# A nanobody against a Nonomuraea Ig-like domain

The starting design is a 126-residue nanobody with no reliably predicted placement on its target, an Ig-like domain-containing protein from Nonomuraea. All structures and binding effects here are computed, not measured.

Target sequence: MKSMRAALVVGAMGAVAMMGAPASASVTAFASASTPAASVTTSAAEALVATCSKGSYRLKVIVTYINTTFGHRFSRVHWTASGGPTTVKVSLVQDRGGLPDAEFLATVITGNSGSRAISATRPMAHRVFVKLAGRNGVTSCVGQSGVV

Starting nanobody: QVQLVESGGGLVQAGGSLRLSCAASGRTFSTYTYGWFRQAQGKEREFVATINRGSRRTYYTNSVKGRFTISRDDATNTVYLQMNSLKPEDTAIYYCAAIRYNVAHIGNWEEAMDYWGQGTQVTVSS

Residues are numbered sequentially along each chain, not by an antibody scheme. Each candidate makes replacements in the template, the best design so far, and is compared with it. Target residues are marked as such; all others belong to the nanobody.

## The binding loops

With no settled contacts to go on, what does R53W/G107F, in CDR2 and CDR3 respectively, do?

Prediction: The candidate far outperforms the start in silico and becomes the template. F107 rests against target Q144 and S145, and W53 grazes target A45. Either large side chain might help settle the pose.

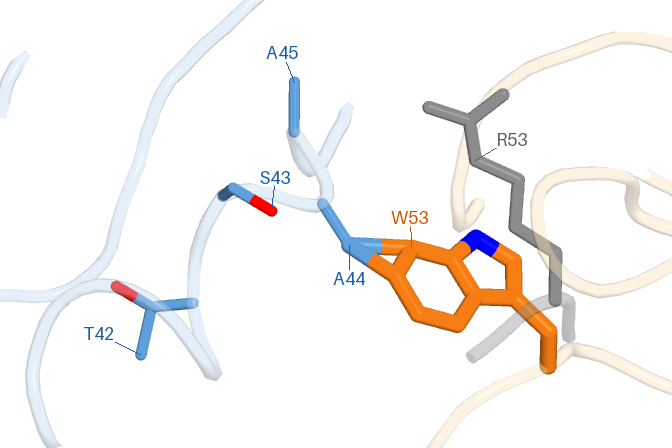
R53W near target A44 and A45, with the old side chain gray, the new one orange and target residues blue. Dashes in these pictures mark polar contacts in a single prediction; some don't hold up in repeat predictions, and the text doesn't count them.

What if W53S/F107R then removes both rings, which touch target A45, Q144 and S145?

Prediction: Predicted binding is improved, and both replacements are kept. The pose shifts, with S53 brushing target A44 and R107 lacking a steady partner. Neither ring seems necessary, but the contacts do not explain the gain.

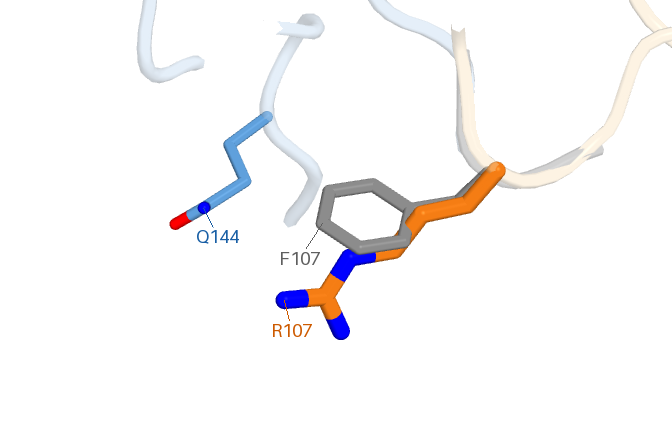
F107R near target Q144, with the old binder laid onto the new pose.

In CDR3, I99 lightly touches target V49, K60 and I62. N102 pairs its backbone with target A45 and A47 and hydrogen-bonds to target E46. How does I99G/N102A fare?

Prediction: It is far inferior by the score, with no reliable pose. Glycine may loosen the loop, while alanine lacks asparagine's hydrogen-bonding amide.

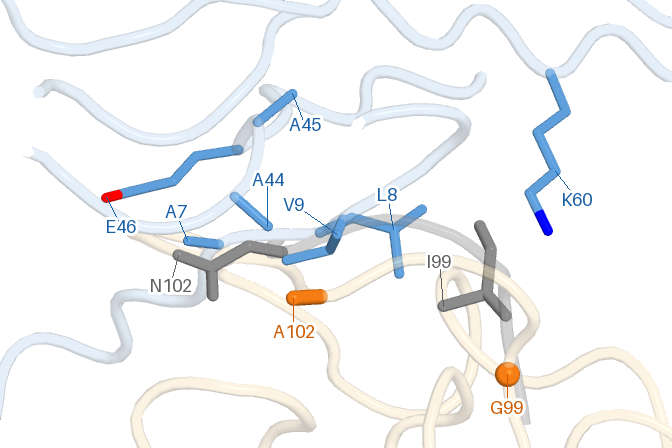
I99G/N102A with target A45, E46 and K60.

R57 in CDR2 has no lasting contact, and N108 in CDR3 just reaches target T51. What follows from R57I/N108S?

Prediction: Predicted affinity is lower. The pose moves, and neither new residue holds a contact, so the cause may be indirect.

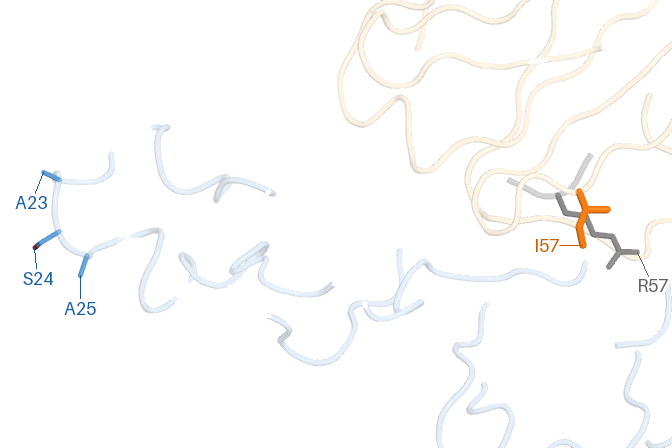
R57I near target A23, S24 and A25.

Y101 in CDR3 lies against target A45, A47, I62 and T64, and I99 skims target I62. What happens when I99V/Y101A shortens both?

Prediction: The candidate underperforms in silico. In a shifted pose, A101 retains only target I62 and V99 merely grazes target K60. H105 gains contact with target V147, but this apparently cannot offset the thinner hydrophobic packing.

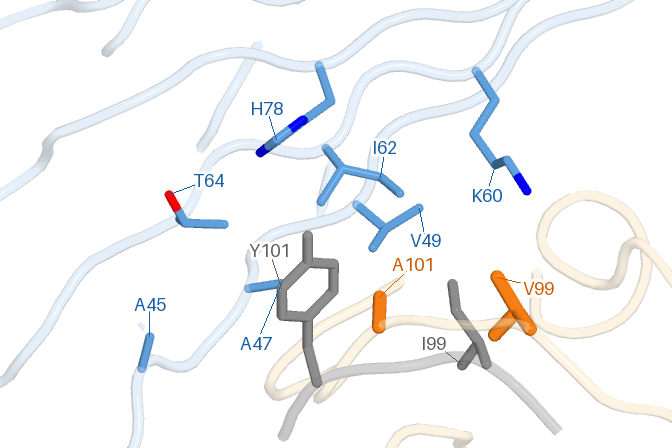
I99V/Y101A with target A47, K60, I62 and T64.

S55 and R57 in CDR2 have no steady partners, while the backbone of A112 in CDR3 hydrogen-bonds to target K60. What does S55Y/R57A/A112S bring?

Prediction: Predicted binding is greatly reduced, and the nanobody sits differently. S112 keeps the backbone bond and the other two remain unengaged, leaving the loss unexplained.

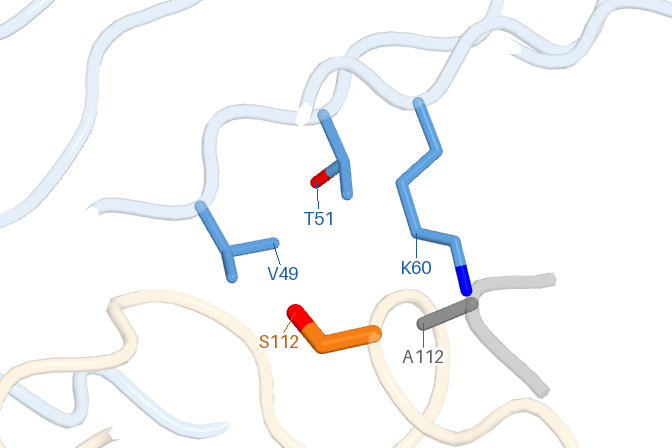
A112S with target V49, T51 and K60.

## CDR3 and the target's strands

I99Q/Y101N puts amides in place of two residues that touch target I62. How does it compare?

Prediction: It is much inferior by the score and has no dependable pose. Polar amides probably suit this largely nonpolar patch poorly.

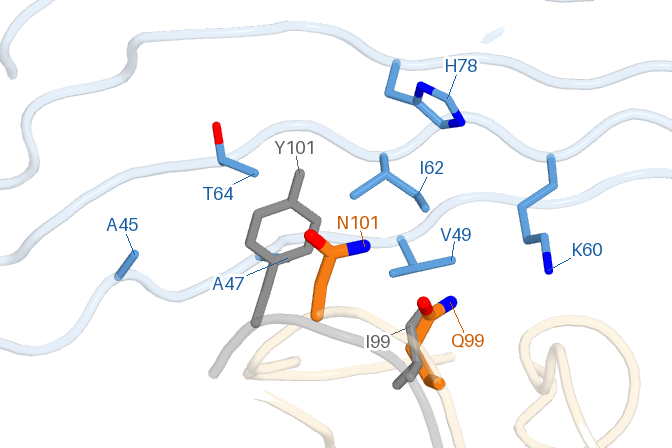
I99Q/Y101N with target V49, I62 and T64.

H105 makes only glancing contact with G146, in a target loop. What is the effect of H105R?

Prediction: Predicted affinity falls, although R105 forms a backbone hydrogen bond with target G146. The long, charged side chain may be hard to accommodate.

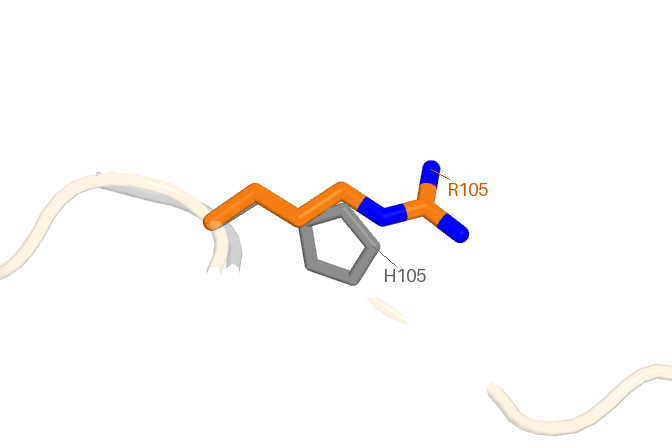
Close-up of H105R, with no target residue near enough to be drawn.

Y101 covers the patch around target I62 and T64, and A112 bonds to target K60. Where does Y101T/A112L lead?

Prediction: The candidate underperforms badly in silico, and its placement becomes uncertain. Threonine cannot span what the ring covers, and leucine may crowd its site; either could be responsible.

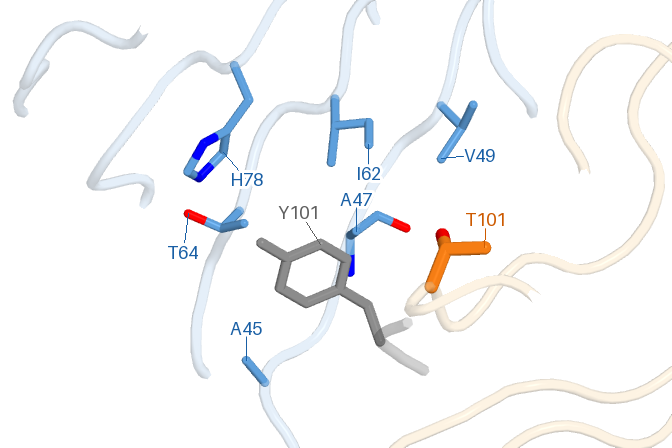
Y101T with target A47, I62 and T64, the variant laid onto the earlier design's pose.

Y101F/I106V removes a hydroxyl from the ring on target I62 and trims I106, which brushes target V49 and G146. What results?

Prediction: Predicted binding is essentially unchanged, so the template stays. F101 keeps the tyrosine's contacts and adds target H78, V106 loses touch, and R107 engages target Q144 and S145. The ring seems to matter more than its hydroxyl.

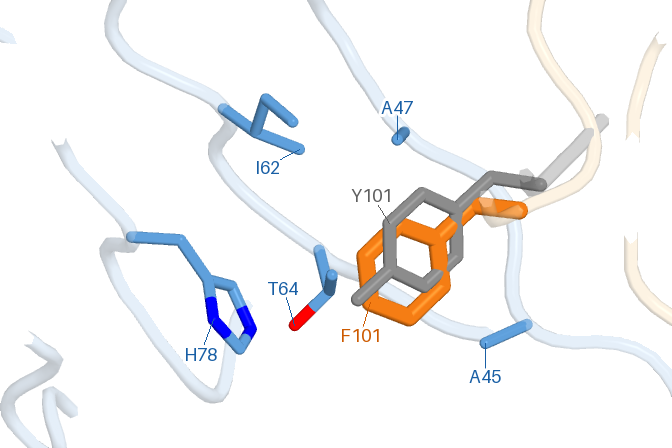
Y101F with target I62, T64 and H78.

T28 in CDR1 has no steady contact, and V103 in CDR3 sits against target V49. How does T28Q/V103Y perform?

Prediction: Predicted affinity is much lower. Q28 stays unengaged, while Y103 touches target A47 as well as V49. Tyrosine may be too bulky here, though the contacts show no clear cause.

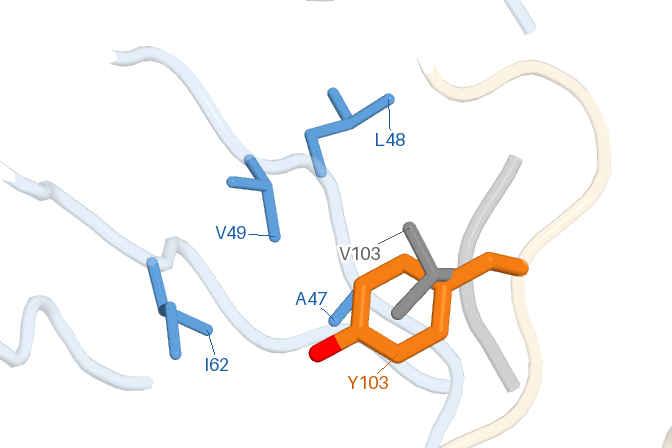
V103Y with target A47, V49 and I62.

I106 only skims target V49 and G146. What does I106T do?

Prediction: It is superior by the score and becomes the template. T106 nestles against target V49 and hydrogen-bonds to its backbone. As the pose shifts, H105 also pairs with that backbone, Y101 trades target A45 for H78, and N102 loses its bond to target E46. Threonine keeps a branched shape while adding a hydroxyl, which plausibly suits an exposed strand edge.

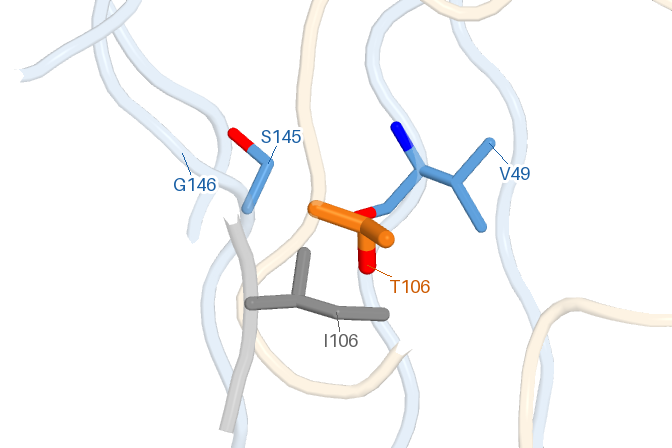
I106T with target V49, S145 and G146.

H105 now pairs with the backbone of target V49 and leans on target G146. How does H105R fare in this setting?

Prediction: Predicted binding is sharply reduced. R105 keeps target G146 and bonds to the backbone of target V147, but the pose moves, and both its pairing with target V49 and T106's packing there vanish. Arginine probably pushes the loop off the strand.

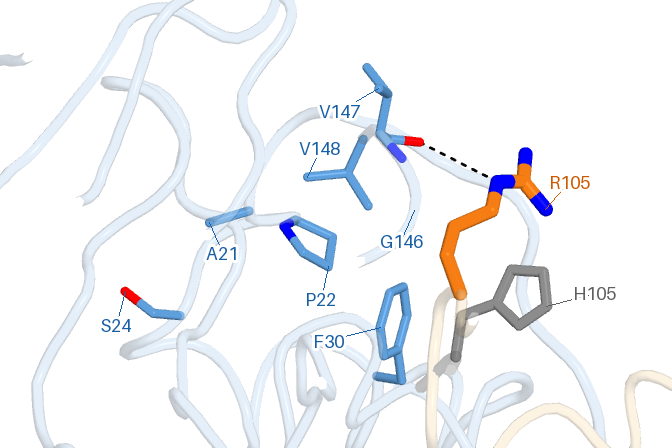
H105R with target F30, G146 and V147.

V103 touches target V49, E111 hydrogen-bonds to target T51 and S53, and D114 forms a salt bridge with target K60. What comes of V103T/E111S/D114G?

Prediction: The candidate is far inferior by the score. T103 and S111 still touch target V49 and T51 respectively, but E111's hydrogen bonds and the salt bridge are gone, and H105's backbone pairing breaks in the shifted pose. The two acids may be anchors, though their effects are not separated from V103T.

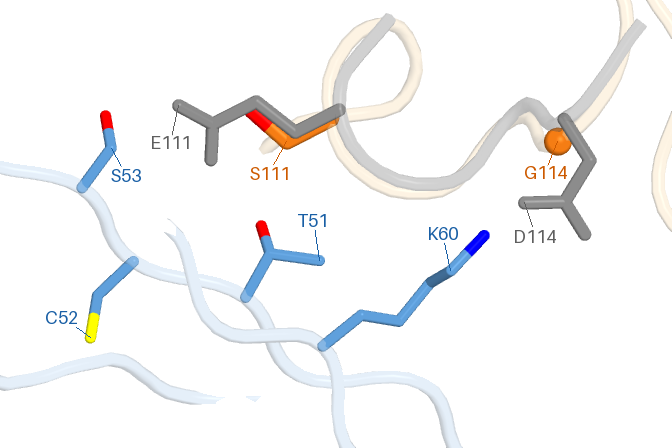
E111S/D114G with target T51, S53 and K60.

I99 grazes target V49, K60 and I62, and A104 pairs its backbone with target A47. What about I99D/A104V?

Prediction: It underperforms by a wide margin in silico. V104 keeps the pairing and meets target E46 and V148, but the pose shifts, D99 only brushes target K60, and Y101 leaves target T64. A charge beside the hydrophobic patch, or added bulk at the strand, could be the cost.

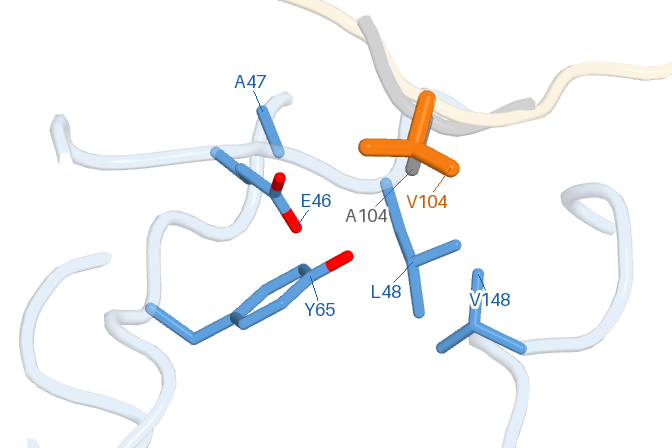
A104V with target E46, A47 and V148.

N102 hydrogen-bonds to the backbones of target A45 and A47. What changes with N102F?

Prediction: Predicted affinity is lower. In a shifted pose, F102 keeps the pairing with target A47 and lies against target A44 and E46. Its ring cannot replace the amide's bond to target A45, which likely explains the drop.

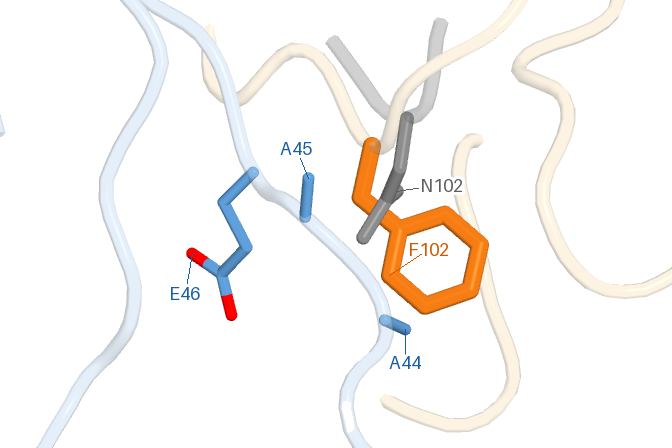
N102F with target A44, A45 and E46.

I99 lightly touches target V49, K60 and I62, H105 contacts target V49 and G146, and Y115 in CDR3 has no steady partner. How does I99L/H105S/Y115L compare?

Prediction: This candidate outperforms the template in silico and replaces it. L99 packs against target I62, and A112 gains target V49. S105 keeps histidine's contacts and adds a hydrogen bond to the backbone of target V147, while L115 stays unengaged. Closer packing and a compact polar residue may both help, but neither is isolated.

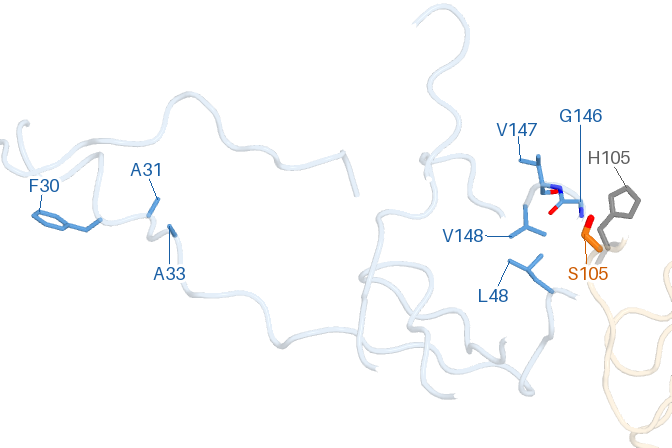
H105S with target G146, V147 and V148.

D114 is salt-bridged to target K60. What is the effect of D114Q?

Prediction: Predicted binding is reduced, and the template stands. Neutral Q114 only grazes the lysine, and L99 loses target I62. This single replacement suggests that the charge pair helps hold the loop in place.

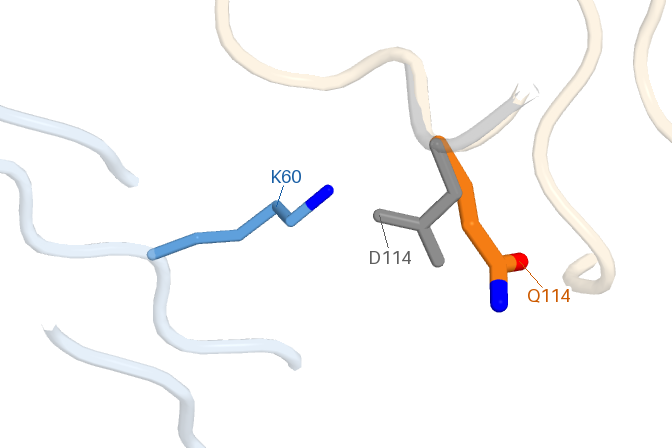
D114Q beside target K60.

## The whole interface

The best design carries R53S/I99L/H105S/I106T/G107R/Y115L. It is far superior to the start by the score, with a confidently modelled interface.

Final nanobody: QVQLVESGGGLVQAGGSLRLSCAASGRTFSTYTYGWFRQAQGKEREFVATINSGSRRTYYTNSVKGRFTISRDDATNTVYLQMNSLKPEDTAIYYCAALRYNVASTRNWEEAMDLWGQGTQVTVSS

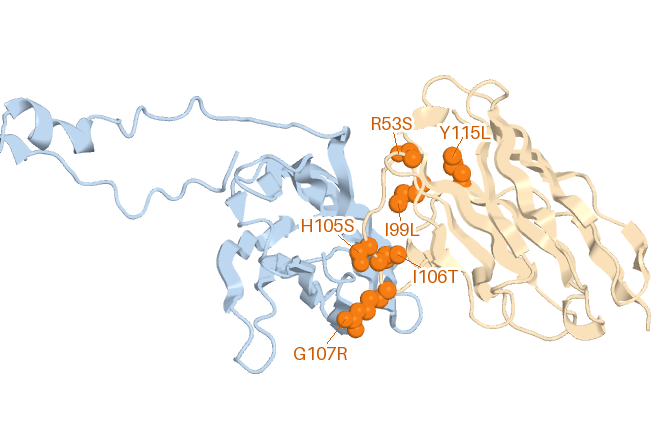
The final complex, with the target pale blue, the binder pale orange and side chains that differ from the start as orange spheres.

The predictions favor a CDR3 that runs along the target strand from A45 to V49, paired through the backbones of N102, A104 and S105. Compact polar side chains suit this stretch: asparagine at 102, serine at 105 and threonine at 106, each able to bond to target backbone.

Beside it, the models favor an aromatic ring at 101 over target I62, T64 and H78, leucine at 99 against target I62, and valine at 103 on target V49. R107 ends up against target Q144 and S145. D114 supplies a negative charge for target K60, and E111 bonds to target T51 and S53.

The clearest things to avoid, by these predictions, are arginine at 105, phenylalanine at 102 and loss of the charge at 114. Evidence from combined replacements also argues against small or polar residues at 99 and 101, and against larger ones at 103, 104 and 112.